The target was an S1 motif domain-containing protein from Gammaproteobacteria. Its site consisted mostly of β-strands and loops, with aromatic, aliphatic and charged side chains.

Target sequence: MTERRAEDASRDLVAAYKCRFMADHVGEEFEGMVSGVTAFGLFITLDQGLVDGLIHVSSLKNDYYHYDPVMQRLTAEHSQERFALGDRMMVKVVRVDVQDRKIDFELVCRV

The starting design was a helical minibinder of 86 residues that met the site mainly through its first two helices.

Starting sequence: DPAEVDARELRYFLRAFGYYAIDSDEKSRRAMRRIMRRYLEETDSPAVRRVYEAALEFHEENGGDLRATYARLKARFPEYVDPDDQ

All structures and changes in binding described here were computed, not measured. Each round altered the incumbent, the best design so far, and was compared with it.

## Round 1: position 8

Binder arginine 8, in helix 1, was changed to threonine. The arginine had hydrogen-bonded to the backbone of target Pro69 and rested against Gln72. The substitution was predicted to be detrimental to binding. Thr8 made no lasting target contact, probably because it was too short to reach this patch.

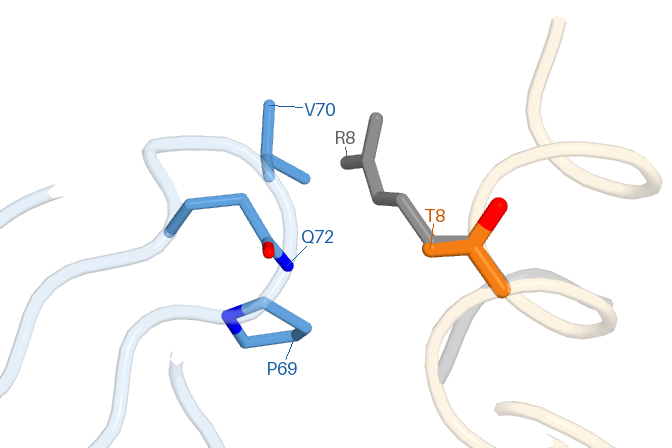
Arginine 8 to threonine near target Pro69, Val70 and Gln72, with the old side chain gray, the new one orange and target residues blue. Here and below, any dashes link polar atoms that lie close in one sampled model; the text counts only contacts that most of the models share.

## Round 2: position 15

Binder arginine 15, which lay against target Phe43 from helix 1, became lysine. By the model's reckoning, the variant was a weaker binder than the incumbent. Lys15 still touched Phe43 but brought its charge close to target Lys102. Repulsion was a plausible cause, as was losing the flat guanidinium group, which suits aromatic faces.

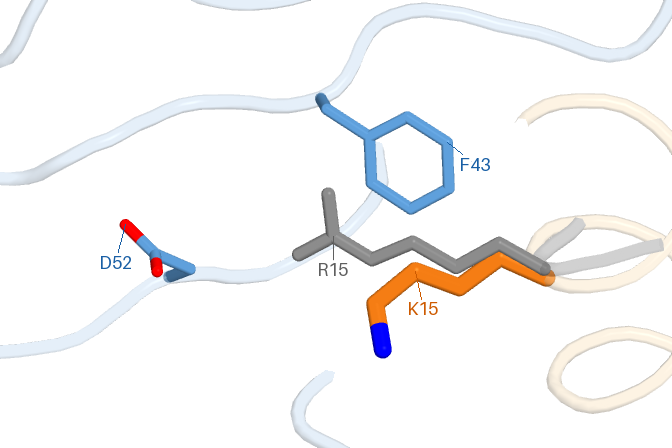
Arginine 15 to lysine, beside target Phe43 and Asp52.

## Round 3: positions 9 and 19

In binder helix 1, glutamate 9 was changed to glutamine and tyrosine 19 to asparagine. Glu9 had touched target Tyr67 and Pro69, while Tyr19 had nestled among Phe43, Gly53, Leu54 and Lys102. The variant was predicted to perform far worse than the incumbent. No reliable binding arrangement emerged. Replacing a large ring with a small amide seemed the likelier cause, though the pairing left this open.

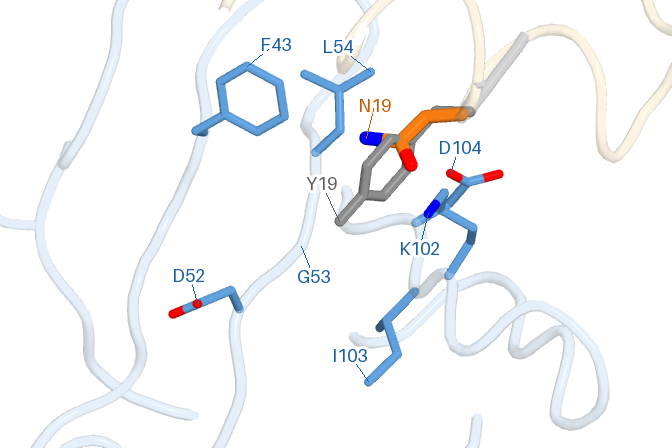
Tyrosine 19 to asparagine, overlaid on the earlier design's pose near target Phe43, Leu54 and Lys102.

## Round 4: positions 20 and 35

Binder tyrosine 20 became tryptophan, and isoleucine 35, in helix 2, became arginine. Tyr20 had contacted target Phe40, Leu54 and His56 and hydrogen-bonded to the Phe40 backbone; Ile35 had touched target Ala39 and Phe40. Together, the substitutions were expected to impair engagement with the target. Trp20 retained only His56, whereas Arg35 hydrogen-bonded to the backbone of target Ala39 and Tyr65 and touched Phe40 and Val57. The losses at position 20 may have outweighed these gains.

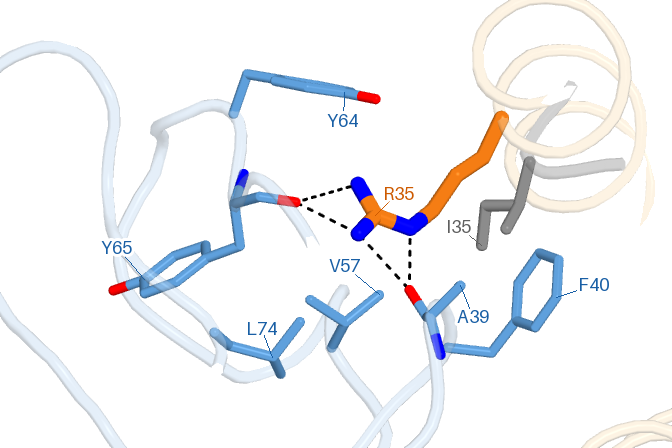
Isoleucine 35 to arginine, near target Ala39, Phe40, Val57 and Tyr65.

## Round 5: positions 16 and 19

Binder alanine 16 was changed to leucine and tyrosine 19 to methionine. Ala16 had only grazed target Thr38, Phe40 and Phe43, next to the Tyr19 site around Phe43 and Leu54. Predicted affinity fell sharply relative to the incumbent. The model could not place the variant with confidence. Leucine may have crowded a tight space, or methionine may have been a poor substitute for a rigid ring.

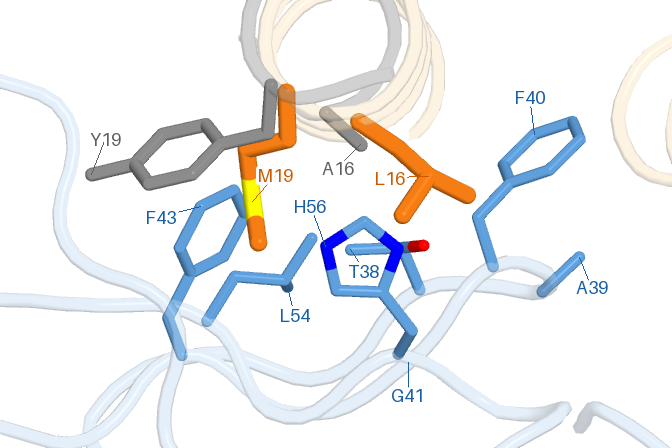
Alanine 16 to leucine and tyrosine 19 to methionine, overlaid on the earlier pose near target Thr38, Phe40, Phe43 and Leu54.

## Round 6: position 19

Binder tyrosine 19, seated against target Phe43, Gly53, Leu54 and Lys102, became tryptophan. With this substitution, the design became a much weaker binder in the prediction. Trp19 lost Gly53 but kept the other neighbors and hydrogen-bonded to the backbone of target Ile103. These contacts did not explain so large a drop. With the earlier replacements, the result suggested a site closely fitted to tyrosine's size and shape.

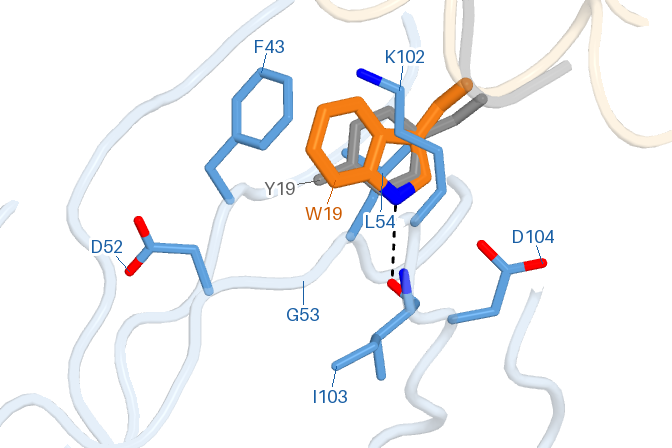
Tyrosine 19 to tryptophan, among target Phe43, Gly53, Leu54, Lys102 and Ile103.

## Round 7: positions 16 and 20

Binder alanine 16 was changed to leucine and tyrosine 20 to phenylalanine. The alanine had sat just at the target surface, and the tyrosine had hydrogen-bonded to the backbone of target Phe40. For predicted binding, the pair was severely detrimental. No dependable complex was modelled. Phenylalanine lacks the hydroxyl for that bond, but Leu16 had also been present in round 5, so either substitution could have been responsible.

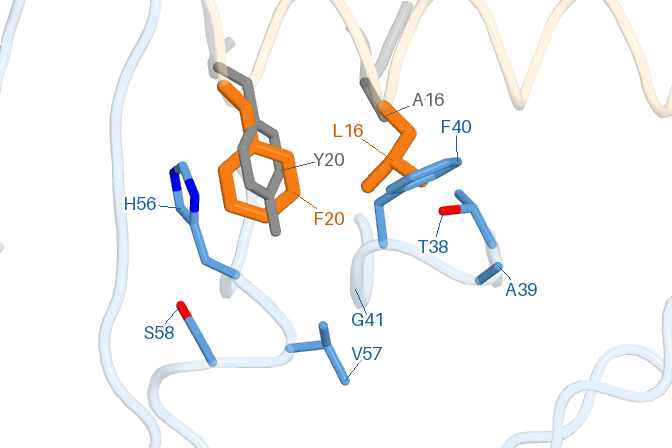
Alanine 16 to leucine and tyrosine 20 to phenylalanine, overlaid on the earlier pose near target Thr38, Phe40 and His56.

## Round 8: positions 12 and 20

Binder tyrosine 12 became arginine and tyrosine 20 became tryptophan. Tyr12 had covered target Gly36, Thr38 and Phe43, and Tyr20 had met Phe40, Leu54 and His56. The model rated the variant a far weaker binder than the incumbent. Its position on the target was uncertain. Trp20 had done less harm alongside Arg35, so a charge on the uncharged patch under position 12 may have added to the damage.

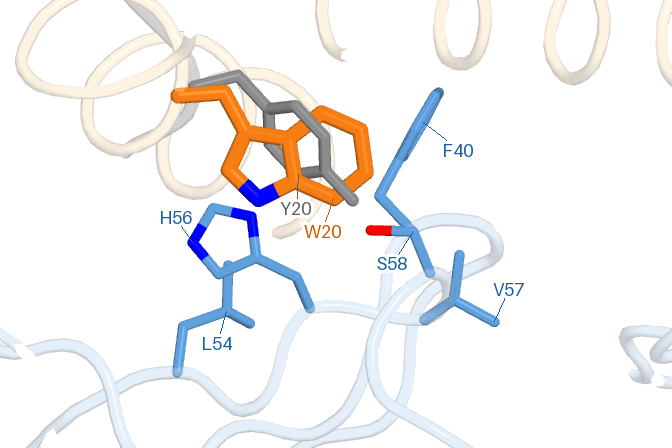
Tyrosine 20 to tryptophan, overlaid on the earlier pose near target Phe40, Leu54 and His56.

## Round 9: position 12

Binder tyrosine 12, over target Gly36, Thr38 and Phe43, was changed to methionine. The variant's predicted performance was about on par with the incumbent's, and it was not kept. Met12 retained Gly36 and Thr38, while binder Ala16 settled against Phe43. This patch apparently did not require an aromatic ring.

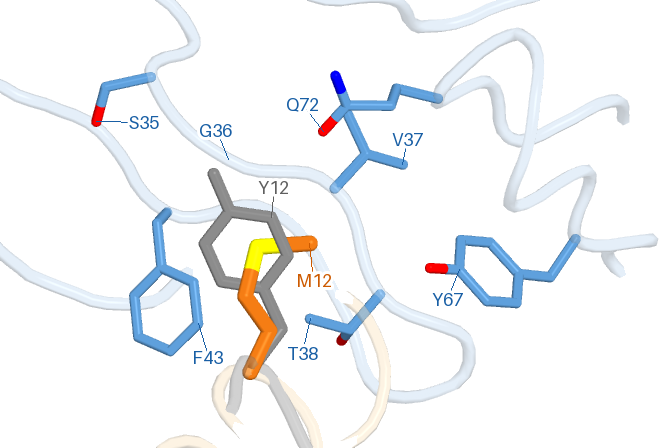
Tyrosine 12 to methionine, near target Gly36, Thr38 and Phe43.

## Round 10: position 22

Binder isoleucine 22, in helix 1, became serine. The isoleucine had pressed against target Asp97, Asp100 and Lys102. The substitution was expected to enhance engagement, and the variant became the incumbent. Ser22 hydrogen-bonded to target Arg95 and Asp97 and still touched Lys102. Binder Tyr19 gained a backbone hydrogen bond to Arg95 and contact with target Ile103. A small hydroxyl probably suited this charged patch better than a bulky hydrocarbon.

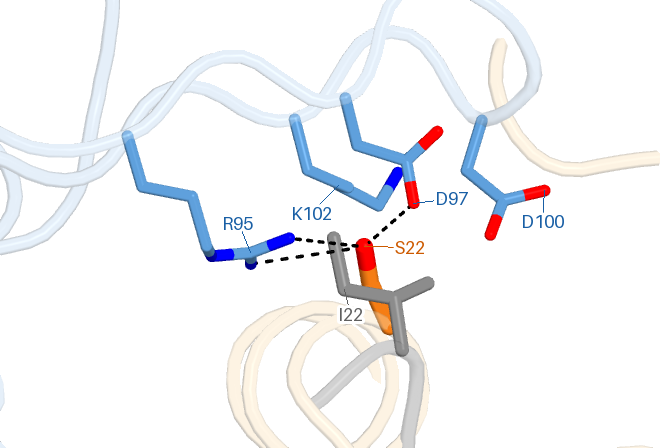
Isoleucine 22 to serine, among target Arg95, Asp97, Asp100 and Lys102.

## Round 11: positions 28 and 35

In binder helix 2, serine 28 was changed to alanine and isoleucine 35 to arginine. Ser28 had no consistent target contact; Ile35 had touched target Ala39 and Phe40. Computed affinity was roughly maintained, and the Ser22 incumbent stayed. Ala28 remained clear of the target. Arg35 again bonded to the backbone of target Ala39 and Tyr65, but binder Ser22 lost its bond to target Asp97, perhaps offsetting the gain. Arginine's apparent tolerance here pointed toward Trp20 as the liability in round 4.

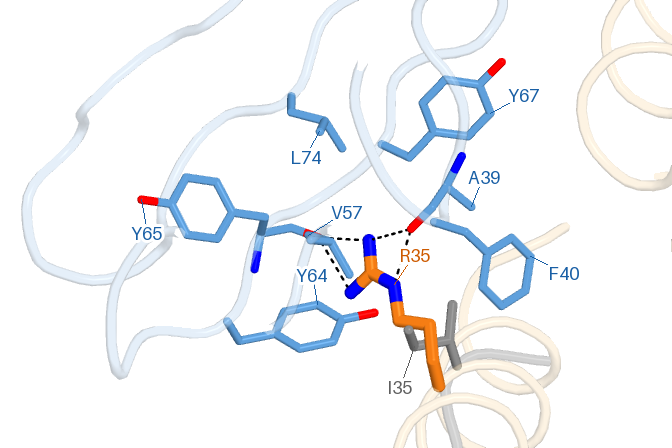
Isoleucine 35 to arginine, beside target Ala39, Phe40, Tyr64 and Tyr65.

## Round 12: positions 8 and 9

Binder arginine 8 and glutamate 9 each became glutamine. Arg8 had engaged target Pro69 and Gln72, and Glu9 had touched Tyr67 and Pro69. The resulting binder was predicted to be neither much tighter nor much weaker, and was set aside. Gln9 kept glutamate's contacts, while Gln8 merely brushed Gln72. The arginine's hydrogen bond thus seemed dispensable here. Threonine's cost in round 1 may instead have reflected its short, branched side chain, which suits helices poorly.

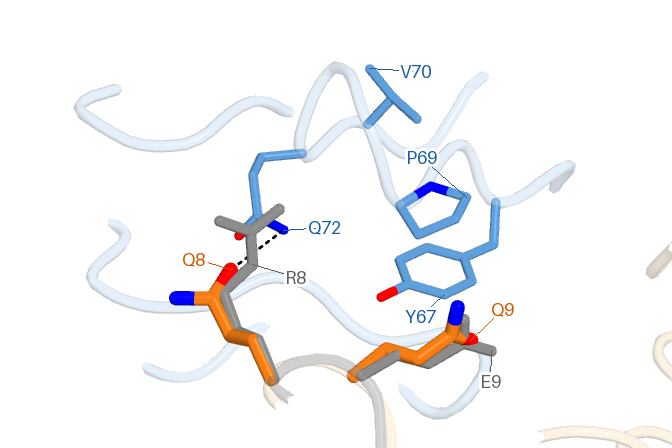
Arginine 8 and glutamate 9 to glutamine, near target Tyr67, Pro69 and Gln72.

## Round 13: position 12

Binder tyrosine 12 was changed to threonine. In the incumbent, it had hydrogen-bonded to the backbone of target Ser35 and touched Gly36 and Phe43. The substitution was about neutral for predicted binding and was not adopted. Thr12 contacted target Thr38 and Phe43, and binder Ala16 also met Phe43. Smaller uncharged side chains evidently could cover this patch adequately.

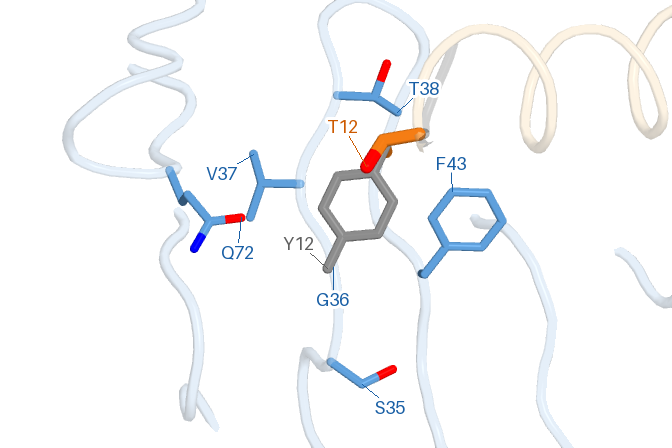
Tyrosine 12 to threonine, near target Ser35, Gly36, Thr38 and Phe43.

## Round 14: position 35

Binder isoleucine 35, against target Ala39 and Phe40, became lysine. By the model's estimate, the variant bound about as well as the incumbent, which remained in place. Lys35 kept both contacts, reached target Tyr64 and hydrogen-bonded to the backbone of Ala39 and Tyr65. Its hydrocarbon stem probably stood in for isoleucine. As in round 11, the added bonds came with the loss of binder Ser22's bond to target Asp97.

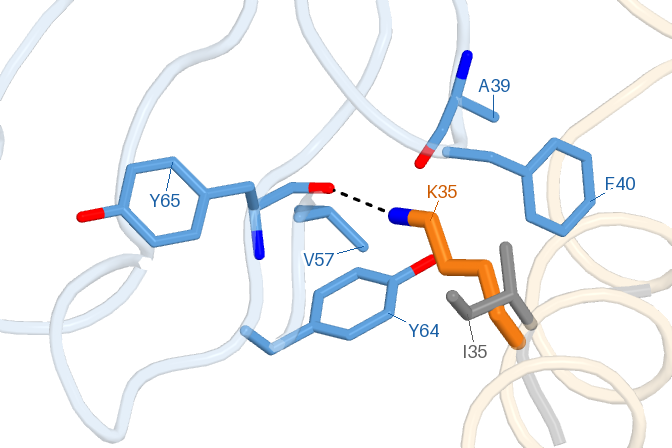
Isoleucine 35 to lysine, near target Ala39, Phe40, Tyr64 and Tyr65.

## Round 15: positions 20 and 42

Binder tyrosine 20 and glutamate 42, the latter in helix 2, were both changed to glycine. Tyr20 had engaged target Phe40, Leu54 and His56, while Glu42 had scarcely reached His66. The variant was predicted to perform far worse than the incumbent. The model found no convincing way to seat it. Removing the tyrosine ring was the likelier cause, although glycines could also have loosened both helices.

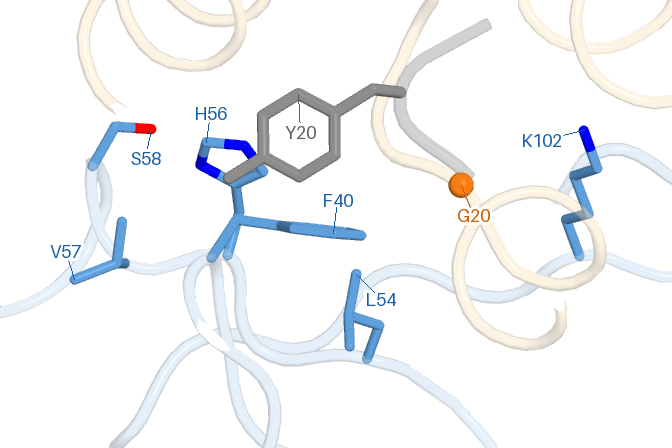
Tyrosine 20 to glycine, near target Phe40, Leu54 and His56.

## Round 16: positions 12 and 39

Binder tyrosine 12 became leucine, and tyrosine 39, in helix 2, became glutamate. Tyr12 had contacted target Ser35, Gly36 and Phe43, and Tyr39 had leaned on target Tyr67. The pair was expected to enhance engagement, and the variant became the incumbent. Leu12 lay against target Thr38 and Phe43, with binder Ala16 also meeting Phe43. Glu39 kept target Tyr67 and added Ala39. Leucine may have fitted its patch more snugly, but neither substitution was tried alone, so the credit could not be divided.

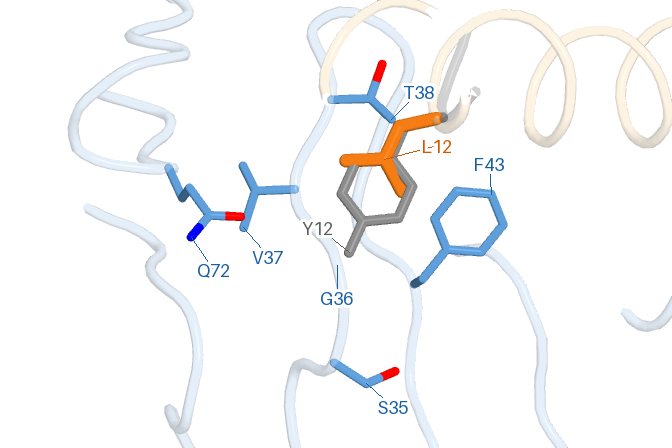
Tyrosine 12 to leucine, near target Gly36, Thr38 and Phe43.

## The resulting design

The best design carried isoleucine 22 to serine, tyrosine 12 to leucine and tyrosine 39 to glutamate. It was predicted to bind far better than the starting design, with a confidently modelled interface.

Final sequence: DPAEVDARELRLFLRAFGYYASDSDEKSRRAMRRIMRRELEETDSPAVRRVYEAALEFHEENGGDLRATYARLKARFPEYVDPDDQ

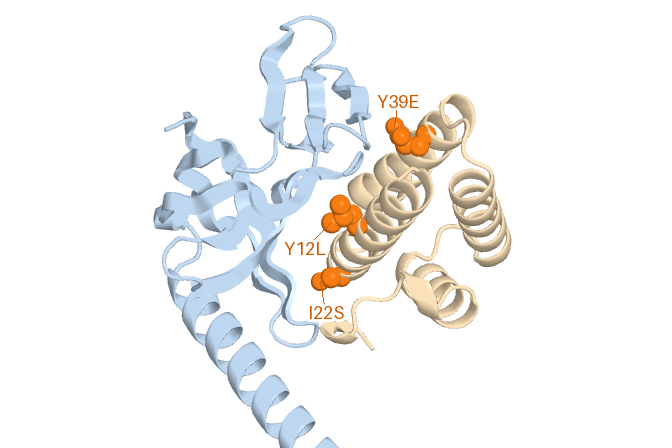
The whole final complex, with the target pale blue, the binder pale orange and side chains differing from the start as orange spheres.

## What the target wanted

The predictions favored tyrosines at binder positions 19 and 20, the first against target Phe43, Gly53 and Leu54, the second against Phe40, Leu54 and His56. Every variant that replaced either fared worse, though only tryptophan 19 was tested alone. Binder Phe13, Met32, Ile35 and Met36 completed a nonpolar cluster around target Phe40.

At the charged edge, the predictions preferred serine to isoleucine at binder position 22, facing target Arg95 and Asp97. They also preferred arginine to lysine at 15, where the final design formed a salt bridge with target Asp52. Position 12 accepted several uncharged side chains, and the best design combined leucine there with glutamate at 39. Position 35 tolerated long basic residues without gain, and positions 8 and 9 tolerated glutamine together.

The predictions argued against replacing either central tyrosine, or placing threonine at 8 or lysine at 15. Leucine at 16 and arginine at 12 were also suspect, but appeared only alongside the loss of a central tyrosine.